Q: The target is a DUF7736 domain-containing protein from Brevibacillus: MKLFHISDILSVTTGKLLSTRRMDGVYDILNHMTGESLVTHQLPRAIKVCSPFLLSQHPELLVVDADNIDENNLEAWIDEQLKVYGEFLAVEPLAPGRYQSMDAIEEAKEMIDDCDTFPDRSMTYRISR

The starting minibinder is: MEEIYKYYFRIADSIEDEDFRETAKRELEKARELLPNVEDPEIVILVLTLTLPILRGFYKSIQ

The predicted pose of the binder on its target:
Amino acid sequence: MKLFHISDILSVTTGKLLSTRRMDGVYDILNHMTGESLVTHQLPRAIKVCSPFLLSQHPELLVVDADNIDENNLEAWIDEQLKVYGEFLAVEPLAPGRYQSMDAIEEAKEMIDDCDTFPDRSMTYRISR
Amino acid sequence: MEEIYKYYFRIADSIEDEDFRETAKRELEKARELLPNVEDPEIVILVLTLTLPILRGFYKSIQ
């Protein structure tokens, strides 16, 4: 069990980059919950798995909506949330077996084969032939 | 192999937001460290081409 800032937790439950530590907070909470050392392309699956378990641990957060939150109102909004729910909440890691550990290269291969999440190909380096 | 890494780091350098730019460079370096014994350039391209769009998605979520 470890304490995380409310903004780290809400980043996972809403899927938006709300953390006051930005990406560092997202990595920290997901690595804690999964027991992994995640790389960037592994984060979407980790969020999908961890979000419902965070909500089961802290069901009061089910009503929290960040749809209208952007960089202009983020700081004030986080201050409102911490006053309502507390600044730091305890987070348990996932139960054993709840997160499928996967080699980072193998996960990348599977993601490329999945047409639903295929990355922007305009950035792909092309080998000249 | 060096040309592939230079390509992706140049894309990261073009990012205007300082936090995003520095995070992107850090995440590309972490991805490079994942691949120290990989000789297949297509695997390197695979991992690096996923890194920047996914990270951009996080930053776009709050803009």

A: All structures and binding effects here are computed estimates, untested by experiment.

Q: Binder Arg26 forms a salt bridge with target Asp24, and binder Ile54 touches target Thr40, His41 and Pro44. Which way, if any, would p.Arg26Lys with p.Ile54Phe move binding?

A: Sharply downward, by prediction. Lys26 keeps the bridge, while Phe54 trades target His41 for Leu43. Binder Phe58 loses target Leu43 and Ile47, suggesting the new ring crowds it.

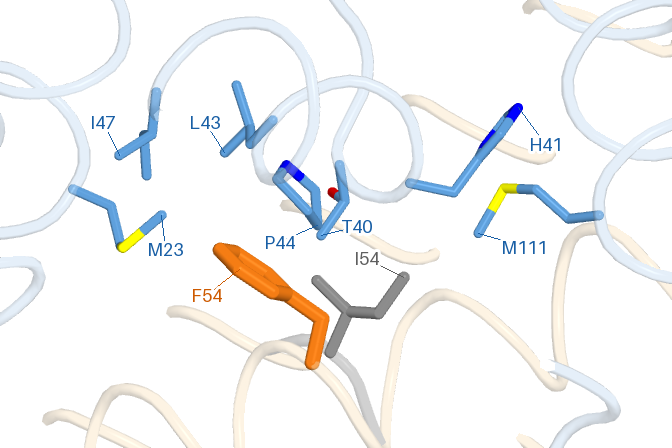
Binder p.Ile54Phe (old side chain gray, new orange) beside target Thr40, His41 and Leu43 (blue). These views use one predicted model apiece and draw its polar contacts as dashes; the text goes by what most predictions agree on, which may be fewer bonds.

Q: Binder Val47 grazes target His41 and Ala108; binder Tyr59 rests against target Leu17 and Met23. Is the design improved by p.Val47Asn with p.Tyr59Phe?

A: It appears not; predicted binding worsens greatly. Asn47 hydrogen-bonds to His41 and Phe59 keeps both partners, but binder Leu34 and Leu35 lose target Ala104 and Ile105. Burying a polar amide may be costly.

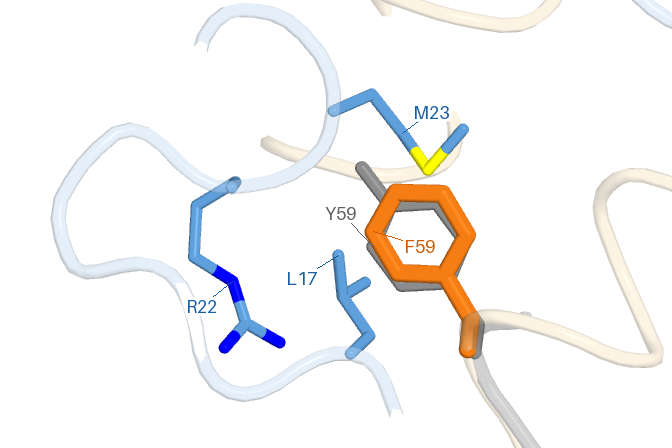
Binder p.Tyr59Phe beside target Leu17 and Met23.

Q: Binder Glu27 hydrogen-bonds to target Tyr27 and Thr40, Phe58 touches target Met23, Leu43 and Ile47, and Ser61 bonds to target Lys16 and Leu17. Do p.Glu27Leu, p.Phe58Ile and p.Ser61Tyr reduce the hold?

A: Yes, the modelled hold is much reduced. No reliable binding arrangement emerges, leaving the cause unclear.

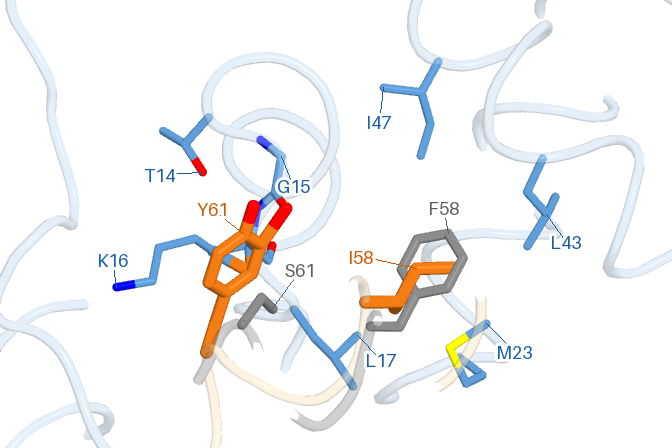
Binder p.Phe58Ile and p.Ser61Tyr with target Lys16, Leu17 and Met23.

Q: Binder Lys30 brushes target Tyr27 and Leu38, Leu46 meets target Ala108, Lys109 and Ile112, and Tyr59 covers target Leu17 and Met23. Characterise the effect of p.Lys30Ile, p.Leu46Ile and p.Tyr59Gln.

A: Strongly unfavourable: predicted binding suffers. The binder's placement is too uncertain to read new contacts.

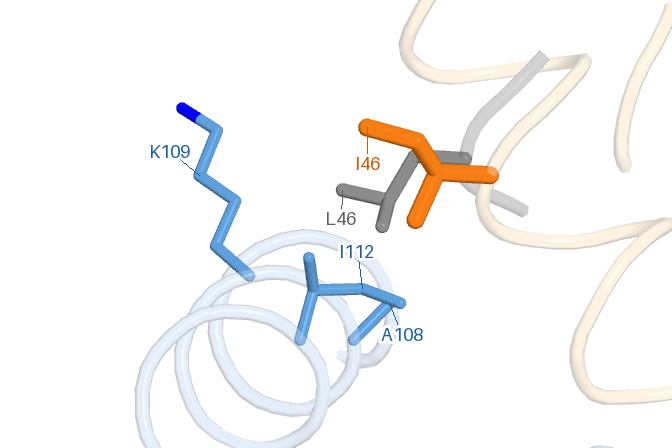
Binder p.Leu46Ile with target Ala108, Lys109 and Ile112.

Q: In the binder's third helix, Pro53 touches target Pro119 and Met123, while Gly57 has no steady partner. True or false: p.Pro53Met with p.Gly57Arg weakens binding.

A: False; this variant is predicted to bind far more tightly and becomes the reference for further substitutions. Met53 meets target Phe118 and Asp120, and Arg57 hydrogen-bonds to target Thr117's backbone. Replacing proline and glycine probably also steadies the helix, though neither contribution is isolated.

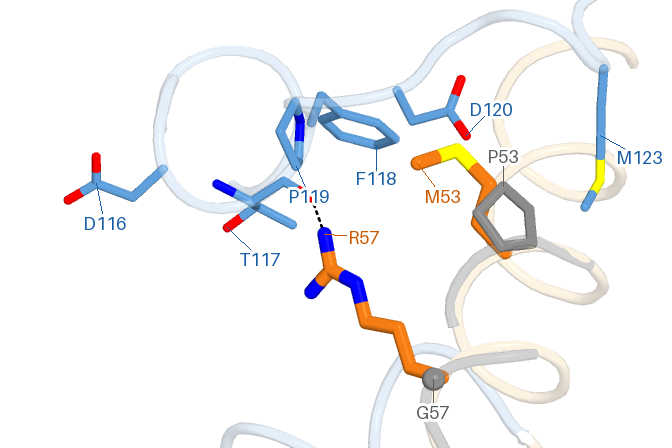
Binder p.Pro53Met and p.Gly57Arg beside target Thr117, Phe118 and Asp120.

Q: Binder Pro41 touches target Ile127; binder Arg56 pairs with target Asp120 and contacts target Met123. Where would p.Pro41Tyr with p.Arg56Val move binding?

A: Predicted binding stays roughly put, and the reference stands. Neither new residue makes steady contact, so the salt bridge seems dispensable.

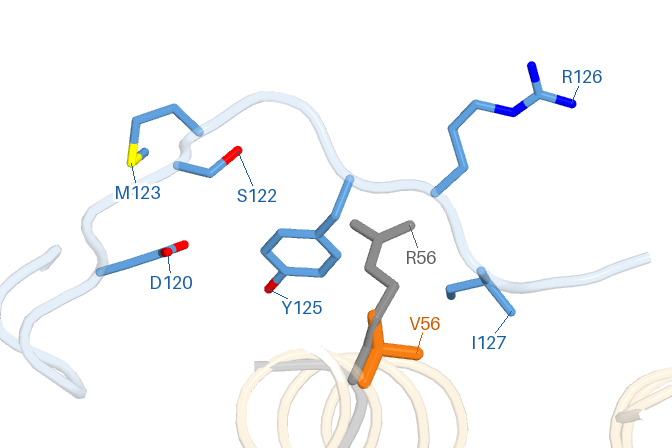
Binder p.Arg56Val with target Asp120 and Met123.

Q: Binder Lys30 only skims target Tyr27 and Leu38, as Val47 does target His41 and Ala108. Is the binder improved by p.Lys30Tyr with p.Val47Gly?

A: Apparently not; computed binding worsens. Tyr30 reaches target Val39, but Gly47 has no stable contact and binder Leu34 loses target Ala104. Glycine may loosen the third helix.

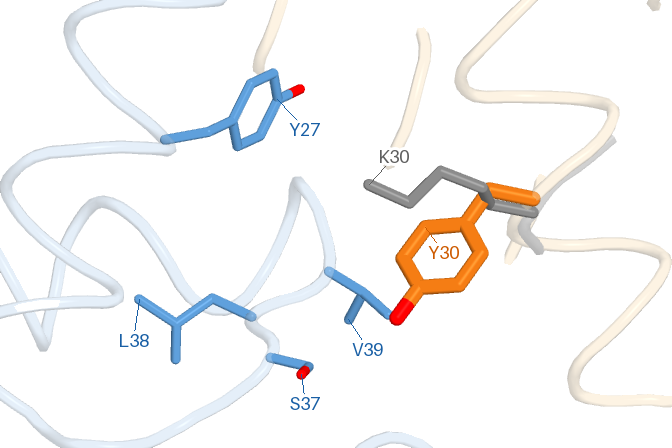
Binder p.Lys30Tyr beside target Tyr27, Leu38 and Val39.

Q: Binder Glu27 bonds to target Tyr27 and Thr40, while binder loop residues Pro36 and Glu39 lack steady partners. Do p.Glu27Arg, p.Pro36Lys and p.Glu39Asp loosen the hold?

A: No, the predicted hold becomes firmer, making this the reference. Arg27 keeps target Tyr27 but not Thr40, and binder Val47 settles against target His41. Shedding negative charge might help, but the contacts offer no clear explanation.

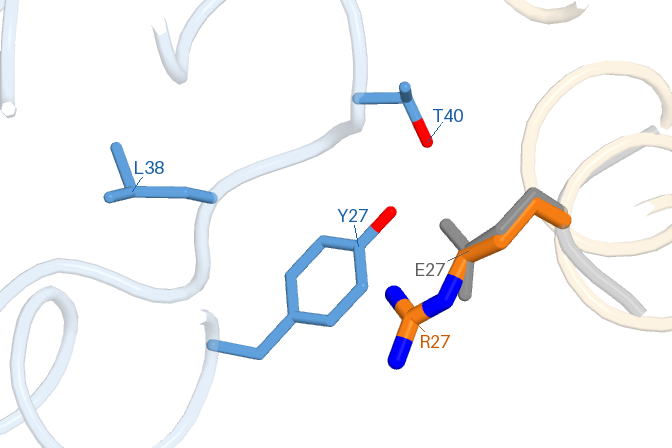
Binder p.Glu27Arg beside target Tyr27 and Thr40.

Q: Binder Glu42 touches target Ile127, and binder Ser61 bonds to target Lys16 and Leu17. Characterise p.Glu42Gln with p.Ser61Asn.

A: Unfavourable: modelled binding suffers. Gln42 hardly reaches Ile127, and Asn61 keeps Lys16 but loses the hydrogen bond to Leu17's backbone. Serine's small size may suit this target loop.

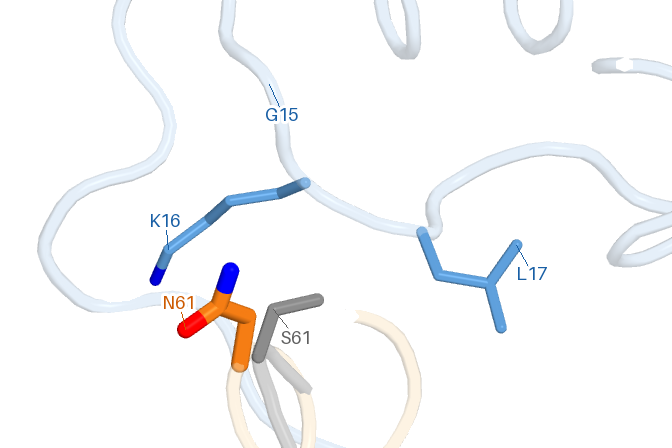
Binder p.Ser61Asn beside target Lys16 and Leu17.

Q: Binder Arg57 now just brushes target Thr117, while Phe58 nestles among target Leu17, Met23, Val26, Leu43 and Ile47. True or false: the variant with p.Arg57Ala and p.Phe58Val binds less tightly than the reference.

A: False; predicted binding is roughly equal, and the reference stays. Ala57 makes no lasting contact, and Val58 keeps only Leu17 and Met23. Neither the arginine nor the ring seems essential.

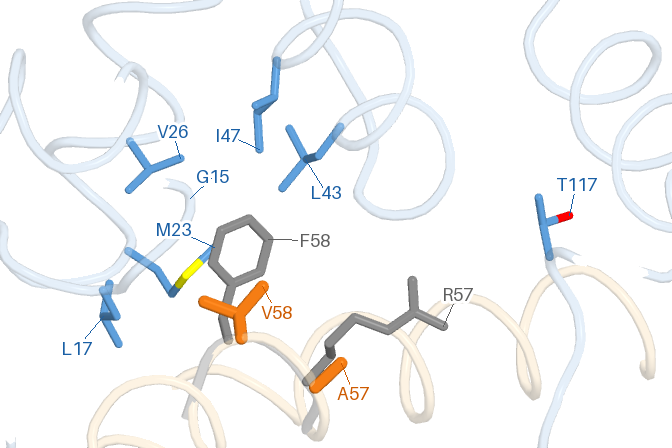
Binder p.Phe58Val and p.Arg57Ala with target Leu17, Met23 and Thr117.

Q: Binder Lys6 has no steady partner, Ile54 touches target Thr40, His41 and Pro44, and Ile62 meets target Ile69, Asp70 and Leu74. Which way would p.Lys6Glu, p.Ile54Thr and p.Ile62Val move binding?

A: Neither way appreciably, by prediction, so none is kept. Glu6 stays unengaged, Thr54 retains Thr40 and Pro44, and Val62 preserves only a backbone hydrogen bond with target Glu71. Smaller side chains appear tolerable at both interface sites.

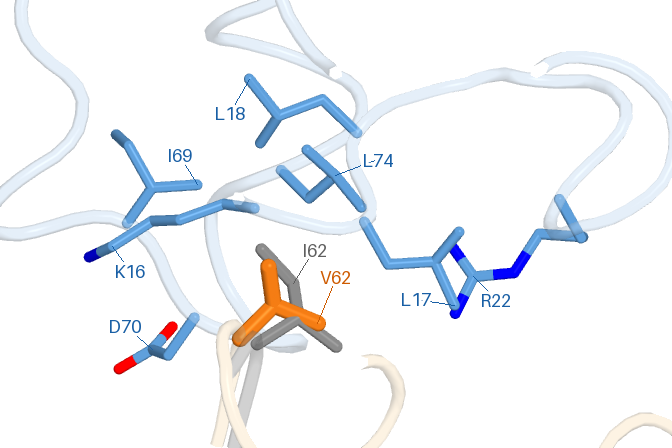
Binder p.Ile62Val with target Ile69, Asp70 and Leu74.

Q: Binder Tyr8 bonds to target Tyr125's backbone, Arg27 bonds to target Tyr27, and Ile45 touches target Tyr125 and Ile127. Is the binder improved by p.Tyr8Phe, p.Arg27Gln and p.Ile45Thr?

A: It appears not; predicted binding hardly changes, and the reference remains. Gln27 bonds to target Tyr27 and Thr40, while Phe8 and Ile45's replacement disengage. The Tyr125 patch may matter little, or binder Arg57's renewed bond to target Thr117 may compensate.

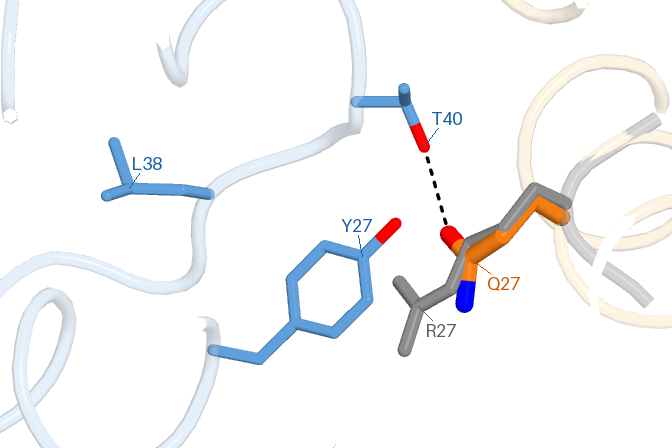
Binder p.Arg27Gln beside target Tyr27 and Thr40.

Q: Binder Leu50 sits against target His41, Ala108 and Met111, Arg56 pairs with target Asp120, and Ile62 meets target Ile69, Asp70 and Leu74. Do p.Leu50Lys, p.Arg56Glu and p.Ile62Gln reduce the hold?

A: Yes, the expected hold drops steeply, with no dependable placement. Lysine in a largely nonpolar site and glutamate facing Asp120 are plausible causes.

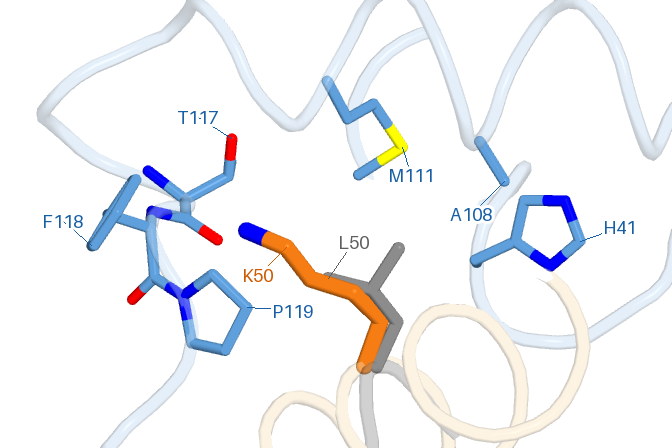
Binder p.Leu50Lys, overlaid on the earlier design's pose, with target His41, Ala108 and Met111.

Q: Binder Leu55 touches target Met23 and Thr40, and Tyr59 touches target Leu17 and Met23. Characterise p.Leu55Arg with p.Tyr59Ser.

A: Very unfavourable: computed binding suffers badly. The complex is too uncertain to assign contacts, but losing hydrophobic cover over Met23 could explain it.

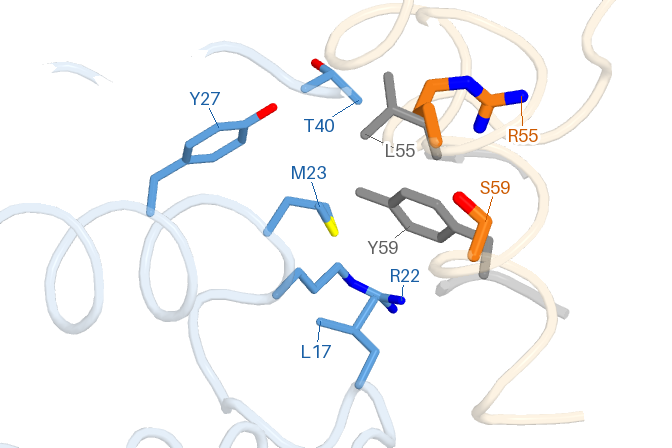
Binder p.Leu55Arg and p.Tyr59Ser with target Leu17, Met23 and Thr40.

Q: Binder Leu50 contacts target His41, Ala108 and Met111; Ser61 bonds to target Lys16 and Leu17. True or false: p.Leu50Val with p.Ser61Tyr weakens binding.

A: True, and the predicted loss is large. Val50 exchanges Ala108 for target Phe118. Tyr61 keeps the Leu17 bond and reaches target Asp70, but loses the Lys16 bond. Valine may be too short, or tyrosine too bulky.

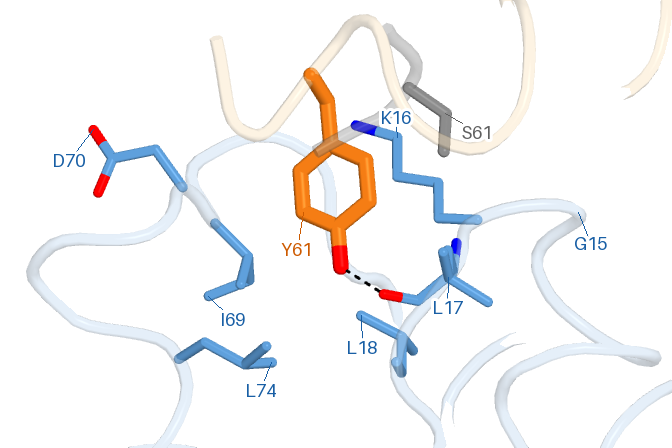
Binder p.Ser61Tyr beside target Lys16, Leu17 and Asp70.

Q: Binder loop residue Val38 grazes target Ile105, and Leu55 touches target Met23 and Thr40. In what direction would p.Val38Tyr with p.Leu55Tyr move binding?

A: Far downward, by prediction. Tyr38 lies against Ile105, which binder Leu35 loses, and Tyr55 keeps Met23 but not Thr40. The larger rings may disturb neighbouring packing.

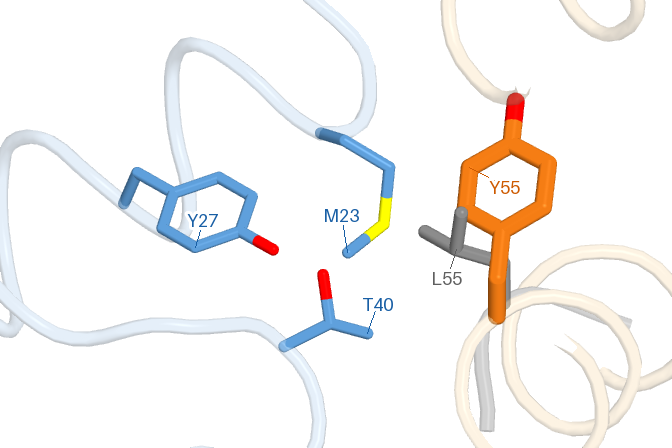
Binder p.Leu55Tyr beside target Met23 and Thr40.

Q: Which design comes out best overall?

A: The one carrying p.Glu27Arg, p.Pro36Lys, p.Glu39Asp, p.Pro53Met and p.Gly57Arg, with a confidently modelled interface and far better predicted binding than the start: MEEIYKYYFRIADSIEDEDFRETAKRRLEKARELLKNVDDPEIVILVLTLTLMILRRFYKSIQ

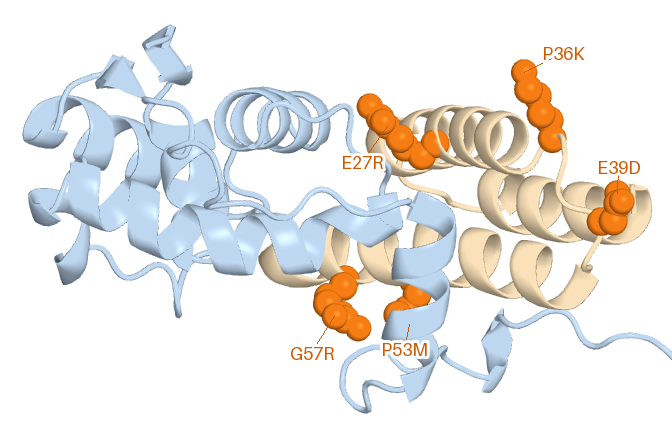
The final complex, target pale blue and binder pale orange, with side chains that differ from the start as orange spheres.

Q: What does this target want from a binder?

A: The predictions favour a well-formed, largely hydrophobic third helix, though grouped substitutions make each position's role an inference. On the binder, that means leucine at 50 against target His41, Ala108 and Met111, and leucine at 55 and tyrosine at 59 over target Met23. It also means small, hydrogen-bonding serine at 61 and helix-friendly residues at 53 and 57, such as methionine and arginine. Arginine or glutamine at binder position 27 suits target Tyr27.

Binder positions 54, 58 and 62 accept smaller residues, and contacts with target Asp120 and Tyr125 look negotiable. The predictions argue against proline or glycine within the third helix, charged residues at 50 or 55, polar replacements at 47 or 59, and bulky rings at 54, 55 or 61.